Substitutions in an antibody Fv against an AraC-type domain

The target is an AraC-type arabinose-binding/dimerisation domain-containing protein from Balneolales.

Target sequence: MAVRCEITYPSGDQFPERGILSETVHKNDHTALVVMHLAPGEELNEHTSKFPVWIQTMDGQGVLKTPTEEHEMRPGTWIFLNPSEEHAVYPSGDRILRFALVIMK

Starting Fv, with heavy chain (HC) and light chain (LC) each numbered sequentially: VH: QVQLQESGPGLVKPSETLSLTCTVSGGSRRSLKVSWVRQPPGKGLEWIGYINSAGNSNYNPSLKSRLTISVDMSKSQFSLTLSSATAADTAVYYCARAGPKFFSDTFGYWGQGTLVTVSS VL: DIVMTQSPLSLPVTPGEPASISCRSSQSLENFYGNYKLAWYLQKPGQSPQLLIYLGSKRDSGVPDRFSGSGSGTDFTLKISRVEAEDVGVYYCMQYLSFIDTFGQGTRLEIK

Predicted structure:
């Protein structure tokens, strides 16, 4: 049985002028790594994930909102979500919010 | 109590510009996104496009060359213009937004709709 | 463009009988969270559309449980377990996977 690390890098060189851009950086049978780019005024309104998810803020500032709480997202912030947890993410202020979704299948 | 109200002229002459306004009251103003949908008489729903409170928009590709959607957040007004109107643009025009409790990208609130007729 | 195809386009039903409406997309509607970005709307005669189902299978608030949505990938179904007179109207599926939304052609449900 061989164990091999998967090494990948997001493109990282462009933010959307408007809207939402998702970039699937890596995907296999166990996990998916997705980098999200949210222009100001956008909202990623994913009701729930089918899978557990770690969210790591890479750049900009934002808010992760649940029905009962709001959590500040700043570069370096990690937020864990169980599959049952409703959430939305939106940038705060006038900067693009960039964050990673680590989806565990 | 979220309310959306479409307004504009009911009659537009061919080749002129069709213009409509949607006024939104109530509900959350953060990340507000208003979508436009039209329905020709006796036919199905056609998605036109949206704009959010920051001015970011996306348009139905079949209409994009003639279409402008804009927002004035000071008045909570969302506007639609469609240039070079033809009879094919005759329709009931609706504006719509996400429903209550937790935001989604579906249309939980709709305006009553306004008929626009393009005719000589 | 994601094309949405509904069948049947016309569905006469006797009150109390079940009804089933099919919607097929030209590509998968699954997003990275494993959710299907598919909604169902009902437009009753003379009214604006109203949301019934989102995420393929979740009922909007206040929608009776006789309405159910199911399906995956490209194939989706709306079922009404027992049709009532107030269910008359045109049913539309809508994909909302990305930035461009697309409606199906509509299915006219009528009481026969």
């Amino acid at each position: 049985m061989a164990v091999r690390c998967e090494i990948t890098y997001p493109s990282g060189d462009q933010f959307p002028e408007r809207g939402i851009l998702s970039e699937t950086v890596h995907k296999n049978d166990h996990t998916a790594l997705v980098v999200m780019h949210l222009a100001p005024g956008e909202e990623l309104n994913e009701h729930t994930s089918k899978f557990p998810v770690w969210i790591q803020t890479m750049d900009g500032q934002g808010v992760l909102k649940t029905p009962t709480e709001e959590h500040e997202m700043r570069p370096g912030t990690w937020i864990f979500l169980n599959p049952s947890e409703e959430h939305a993410v939106y940038p705060s202020g006038d900067r693009i919010l960039r964050f990673a979704l680590v989806i565990m299948k | 109590q979220v309310q959306l109200q479409e307004s504009g002229p009911g009659l537009v002459k061919p080749s002129e510009t069709l213009s409509l306004t949607c006024t939104v009251s109530g509900g959350s103003r953060r990340s507000l996104k208003v979508s436009w949908v039209r329905q020709p008489p006796g036919k199905g729903l056609e998605w036109i496009g949206y704009i959010n409170s920051a001015g970011n928009s996306n348009y139905n590709p079949s209409l994009k060359s003639r279409l402008t959607i804009s927002v004035d957040m000071s008045k909570s007004q969302f506007s639609l213009t469609l240039s070079s109107a033809t009879a094919a643009d005759t329709a009931v025009y609706y504006c719509a937004r996400a429903g209550p409790k937790f935001f989604s990208d579906t249309f939980g609130y709709w305006g009553q709709g306004t008929l626009v007729t393009v005719s000589s | 463009d994601i094309v949405m195809t509904q069948s049947p386009l016309s569905l006469p039903v006797t009150p109390g009988e079940p009804a089933s409406i099919s919607c097929r997309s030209s590509q998968s509607l699954e997003n990275f969270y494993g959710n299907y970005k598919l909604a169902w709307y009902l437009q009753k005669p003379g009214q604006s559309p109203q949301l019934l189902i989102y995420l393929g299978s979740k009922r909007d608030s206040g929608v009776p449980d006789r309405f159910s949505g199911s399906g995956s990938g490209t194939d989706f179904t709306l079922k009404i377990s027992r049709v009532e007179a107030e269910d008359v109207g045109v049913y539309y599926c809508m994909q909302y996977l990305s930035f461009i939304d697309t409606f199906g052609q509509g299915t006219r449900l009528e009481i026969k």

Every statement about binding rests on a computed assessment of a predicted structure, not on a measurement.

1. The first trial makes HC Arg30→Tyr and HC Asn56→Glu in the starting Fv, the initial parent. HC Arg30 hydrogen-bonds to target Tyr90, while HC Asn56 bonds to target Glu42 and the Pro40 backbone (residues without HC or LC are the target's). The pair is predicted to destabilize the complex greatly, and no reliable pose emerges. A new carboxylate beside Glu42 may be repelled.

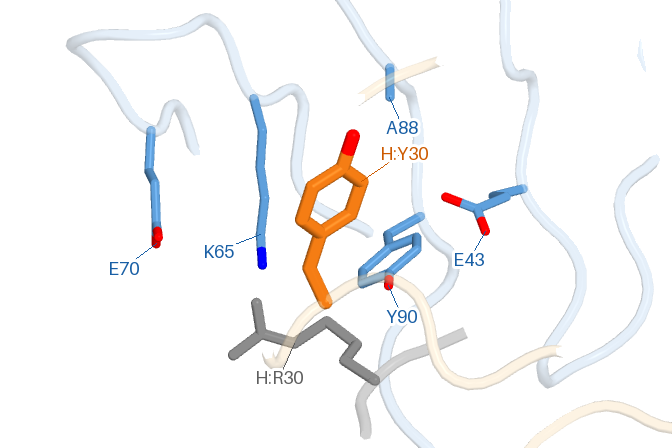
HC Arg30→Tyr, with the old side chain gray, the new one orange, and target residues including Glu43, Lys65 and Tyr90 blue. In every panel, a dashed line is a polar contact in that particular model; the text counts only contacts that most of the models share.

2. HC Asn56→Arg changes the same CDR-H2 residue, and HC Ser104→Asp replaces a CDR-H3 serine that grazes Asn45. Destabilization is predicted, with the binding geometry uncertain. Since variants of either charge at HC 56 fare poorly, the site may prefer a small, neutral amide, though neither was tested alone.

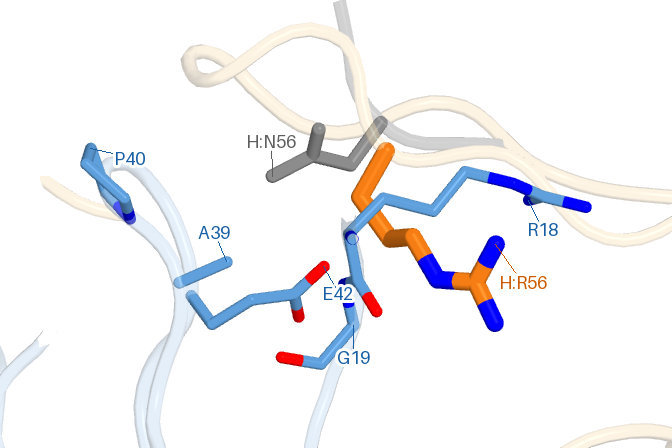
HC Asn56→Arg, laid onto the parent's pose near target Arg18, Pro40 and Glu42.

3. HC Ser104→Arg and LC Tyr54→Phe alter marginal contacts with Asn45 and His47, respectively. Together they are predicted to destabilize the complex. The arginine lies against Glu43 and Asn45, while the framework phenylalanine makes no lasting contact. These changes do not readily explain the loss.

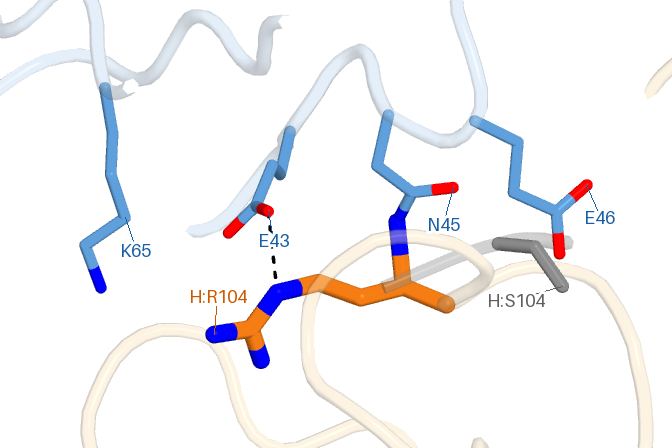
HC Ser104→Arg beside target Glu43 and Asn45.

4. HC Phe102→Tyr and LC Tyr33→Arg change two well-packed rings. HC Phe102, in CDR-H3, rests on Lys65–Pro67 and Glu86–Ala88; LC Tyr33, in CDR-L1, reaches Val53 and Ile103 and hydrogen-bonds to His87. The prediction is a large destabilization, without a dependable pose. Placing a charge among nonpolar side chains is a plausible cause.

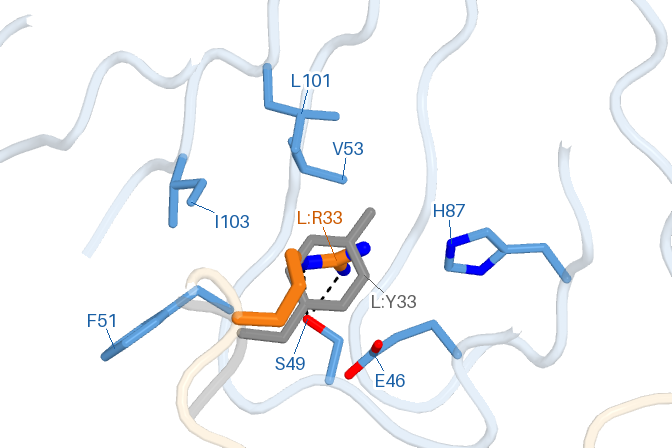
LC Tyr33→Arg among target Val53, His87 and Ile103.

5. This trial combines HC Phe102→Asn, HC Phe103→Lys, LC Asn31→Lys and LC Phe99→Met. Next to the packed HC Phe102, HC Phe103 touches Lys65 and bonds through its backbone to Asn45; LC Asn31 bonds to Glu46, and LC Phe99 leans on Ile20. The set is predicted to destabilize the complex severely. Its contacts cannot be assigned, but removing three rings probably costs packing.

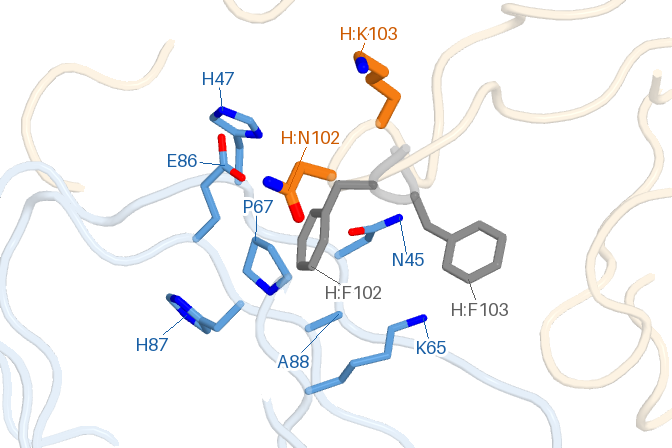
HC Phe102→Asn and HC Phe103→Lys, laid onto the parent's pose near target Asn45, Lys65 and His87.

6. LC Phe32→Leu and LC Asn35→Tyr both fall in CDR-L1. The phenylalanine covers Met36, Leu44, Leu101 and Ile103, and the asparagine bonds to the Thr48 backbone. Strong destabilization is predicted, leaving the pose unresolved. Leucine may cover this hydrophobic strand surface poorly, and tyrosine may be too bulky to replace the amide.

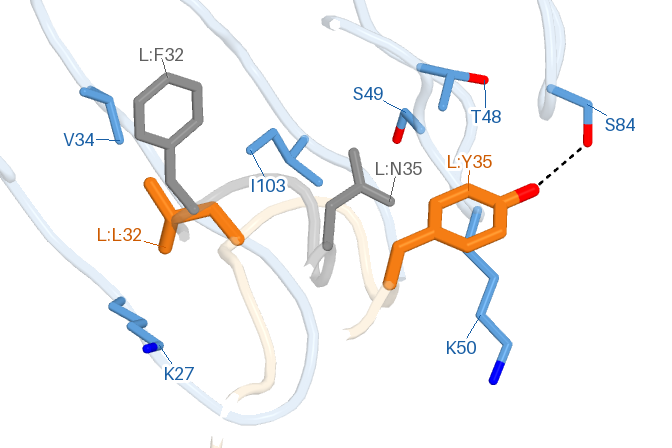
LC Phe32→Leu and LC Asn35→Tyr with target Val34, Thr48 and Ile103.

7. HC Phe103→Leu accompanies LC Asn35→Lys, LC Lys37→Leu and LC Phe99→Leu. LC Lys37 forms a salt bridge with Glu46, and the others contact Asn45, Lys65, Thr48 and Ile20. The combination is predicted to destabilize the complex. HC Leu103, LC Lys35 and LC Leu99 all find partners, but LC Leu37 finds none, and LC Tyr33 loses a backbone bond to Lys50. The lost polar interactions may outweigh the new packing.

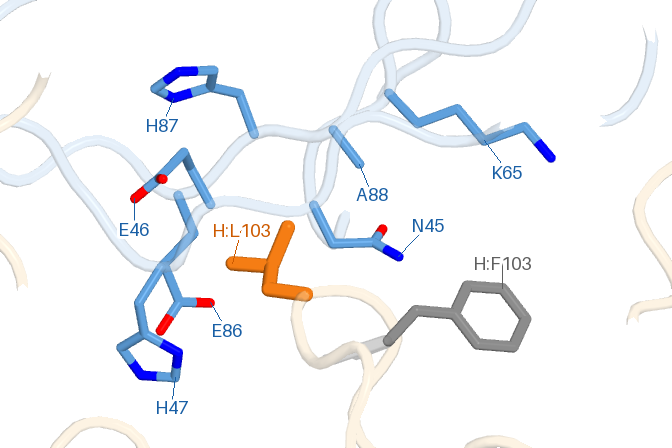
HC Phe103→Leu near target Glu46, His47 and Glu86.

8. HC Phe103→Pro and LC Phe99→Gln remove the rings that touch Lys65 and Ile20. This pair is predicted to stabilize the complex, and the variant becomes the parent. Proline fits against Asn45, His47 and Glu86, with a backbone hydrogen bond to His47, while the CDR-L3 glutamine only brushes Gly19, Ile20 and Glu42. HC Arg30 gains a salt bridge to Glu43. A reseated CDR-H3 may help, although the two effects cannot be separated.

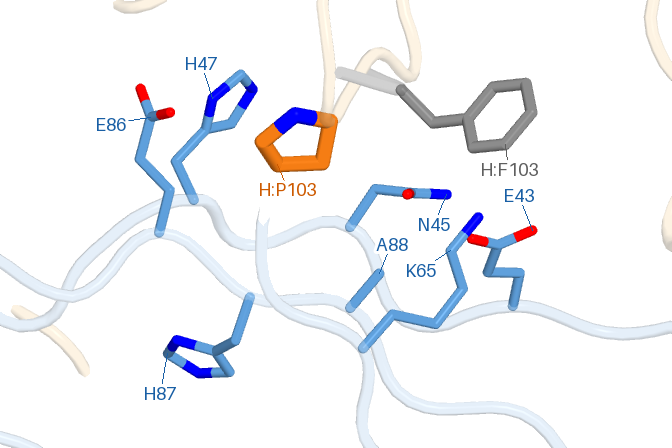
HC Phe103→Pro beside target Asn45, His47 and Glu86.

9. HC Asn58→Tyr enlarges a CDR-H2 residue that just reaches Gly19, and LC Phe32→Tyr adds a hydroxyl to the ring over Val34, Met36 and Leu101. Stabilization is predicted, so both pass into the parent. HC Tyr58 lies on Arg18 and Gly19, while LC Tyr32 keeps most of the hydrophobic contacts and hydrogen-bonds to Glu46. Either the broader packing or the added bond could account for the gain.

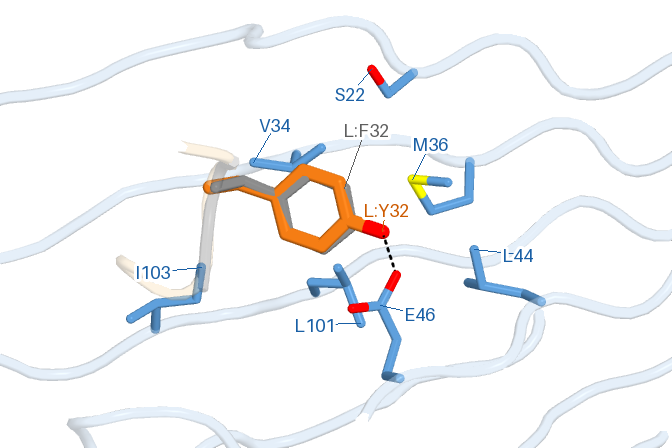
LC Phe32→Tyr among target Met36, Glu46 and Leu101.

10. Here the substitutions are HC Phe102→Trp, HC Asp105→Asn, LC Asn35→Gln and LC Gln99→Leu. The old residues meet, in order, the patch around Pro67, Asn45, the Thr48 backbone, and Gly19 with Ile20. The complex is predicted to be destabilized. Tryptophan covers much the same patch and HC Asn105 bonds to Asn45, but LC Gln35 switches to the Glu46 backbone and LC Asn31 loses its Glu46 bond. A disturbed CDR-L1 network may be responsible.

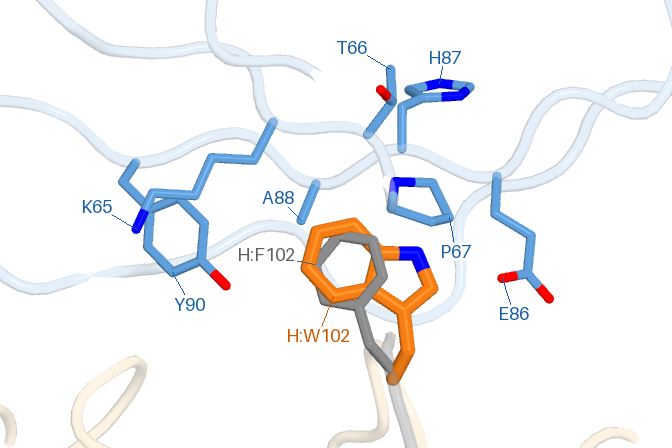
HC Phe102→Trp against target Lys65, Pro67 and His87.

11. HC Phe102→Gly removes the ring from Pro67 and His87, and HC Pro103→Val replaces the proline against Asn45, His47 and Glu86. These substitutions are predicted to destabilize the complex. The pose shifts, with the glycine backbone bonding to Glu46 and the valine scarcely engaged, and LC Asn31 and LC Tyr32 lose their Glu46 bonds. The ring may therefore help position the whole Fv.

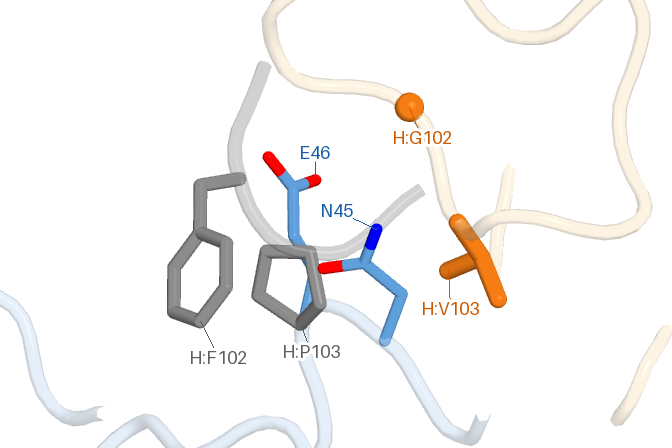
HC Phe102→Gly and HC Pro103→Val near target Asn45 and Glu46, with the parent laid onto the new pose.

12. HC Ser57→Ala alters a residue whose backbone bonds to Arg18, and HC Pro103→Phe restores the original ring where proline meets Asn45, His47 and Glu86. Predicted stability is essentially unchanged, and the parent stays. The alanine loses contact, while the ring settles on Glu86–Ala88. Unless opposing effects cancel, proline is not essential here.

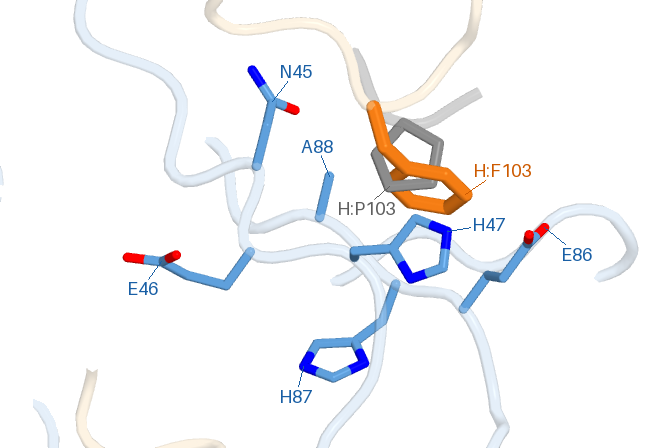
HC Pro103→Phe beside target Glu86, His87 and Ala88.

13. HC Tyr50→Arg replaces a CDR-H2 ring that touches and hydrogen-bonds to Glu42, while HC Phe102→Tyr adds a hydroxyl at the Pro67 patch. The predicted effect is destabilizing. Despite its complementary charge, arginine does not engage Glu42, and HC Asn52 loses its bonds to Pro40 and Glu42. HC Tyr102 bonds to the Lys65 backbone but leaves Pro67 and Ala88. The new bonds apparently fail to repay these losses.

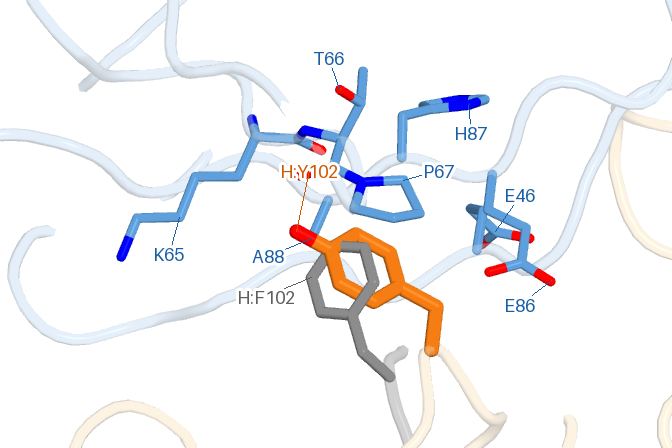
HC Phe102→Tyr with target Lys65, Thr66 and His87.

14. HC Tyr50→Ser and HC Phe102→Leu shrink those same partners of Glu42 and the Pro67 patch. They are predicted to destabilize the complex greatly. Neither new residue holds a contact, the Fv moves, and HC Asn52 again loses its bonds. Both sites probably need the reach of a ring.

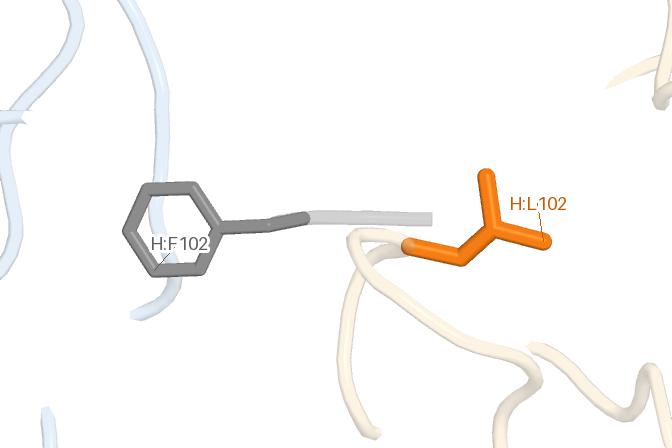
HC Phe102→Leu, with the parent laid onto the new pose and no target residue drawn.

15. HC Ser57→Leu and HC Phe102→Ile come with LC Asn31→Ser and LC Tyr32→Leu. The old HC residues contact Arg18 and the Pro67 patch; both LC residues bond to Glu46, and the tyrosine also covers the Met36 surface. A large destabilization is predicted. HC Leu57 loses Arg18, HC Ile102 retains part of its patch, and LC Ser31 keeps the bond, but LC Leu32 touches only Val34. As in trial 6, leucine seems a poor substitute for this ring.

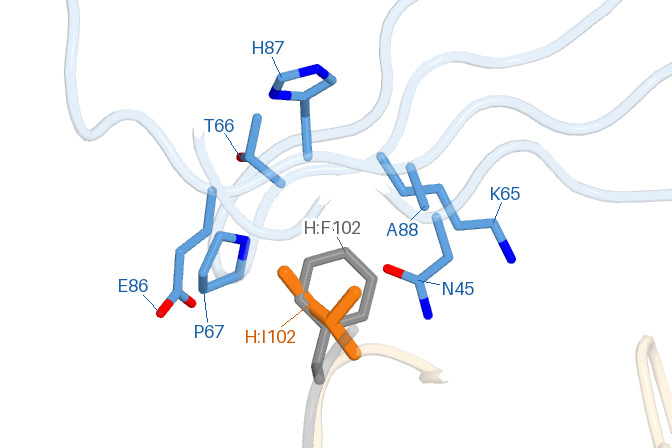
HC Phe102→Ile near target Thr66, Pro67 and His87.

16. HC Pro103→Gly joins LC Tyr32→His, LC Gly34→Glu and LC Ile100→Val. In the parent, the proline meets Asn45, His47 and Glu86, the tyrosine spans Met36 and Glu46, the glycine backbone bonds to Lys50, and the isoleucine has no regular partner. The set is predicted to stabilize the complex and is kept. LC Glu34 forms salt bridges with Lys27 and Lys105, while LC His32 retains the Glu46 bond and contacts with Val34, Met36 and Leu101. LC Val100 reaches Arg18, and HC Gly103 only skims the surface. Charge pairing is a likely contributor, though no variant isolates it.

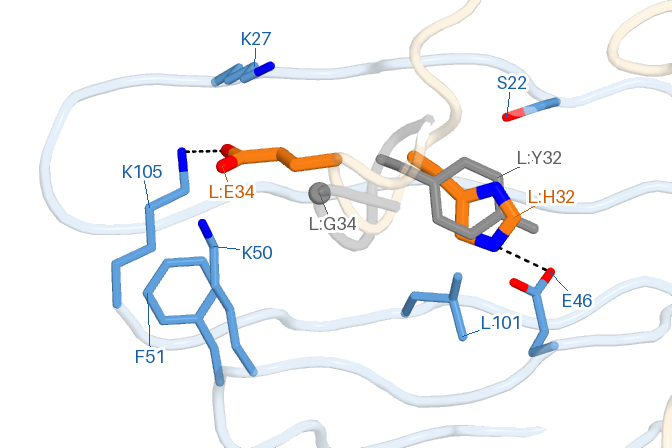
LC Tyr32→His and LC Gly34→Glu with target Lys27, Glu46 and Lys105.

The best design comes from trial 16 and is predicted to form a far more stable complex than the starting Fv. It carries HC Asn58→Tyr, HC Phe103→Gly, LC Phe32→His, LC Gly34→Glu, LC Phe99→Gln and LC Ile100→Val.

Final sequence: VH: QVQLQESGPGLVKPSETLSLTCTVSGGSRRSLKVSWVRQPPGKGLEWIGYINSAGNSYYNPSLKSRLTISVDMSKSQFSLTLSSATAADTAVYYCARAGPKFGSDTFGYWGQGTLVTVSS VL: DIVMTQSPLSLPVTPGEPASISCRSSQSLENHYENYKLAWYLQKPGQSPQLLIYLGSKRDSGVPDRFSGSGSGTDFTLKISRVEAEDVGVYYCMQYLSQVDTFGQGTRLEIK

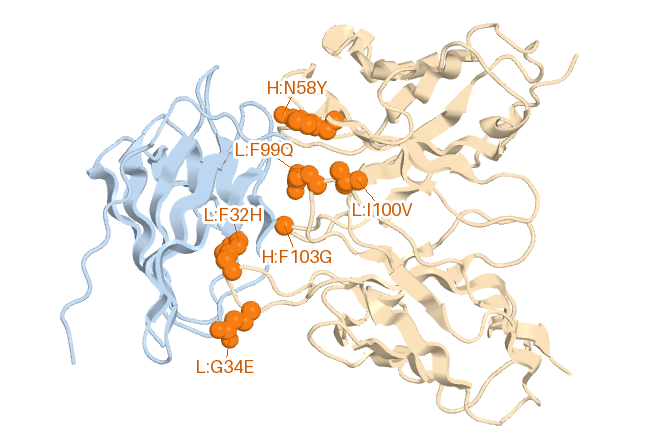
The whole final complex, with the target pale blue, the binder pale orange, and side chains that differ from the start as orange spheres.

Because substitutions always came in groups, preferences at single positions are inferences. The predictions favor aromatic anchors: phenylalanine at HC 102 against Lys65–Pro67 and Glu86–Ala88, tyrosine at LC 33 against Val53, His87 and Ile103, and histidine or tyrosine at LC 32 to cover the Met36 surface while bonding to Glu46.

Around these anchors, they favor neutral hydrogen-bonding side chains, with HC Tyr50, HC Asn52 and HC Asn56 facing the Pro40–Glu42 loop and LC Asn35 facing the Thr48 backbone. They also favor an acid at LC 34 near Lys27 and Lys105, and HC Tyr58, LC Gln99 and LC Val100 along Arg18–Ile20. HC 103 is more permissive, accepting phenylalanine, proline or glycine. The predictions disfavor replacing HC Phe102 or HC Tyr50, putting leucine at LC 32, and introducing charge at HC 56 or arginine at LC 33.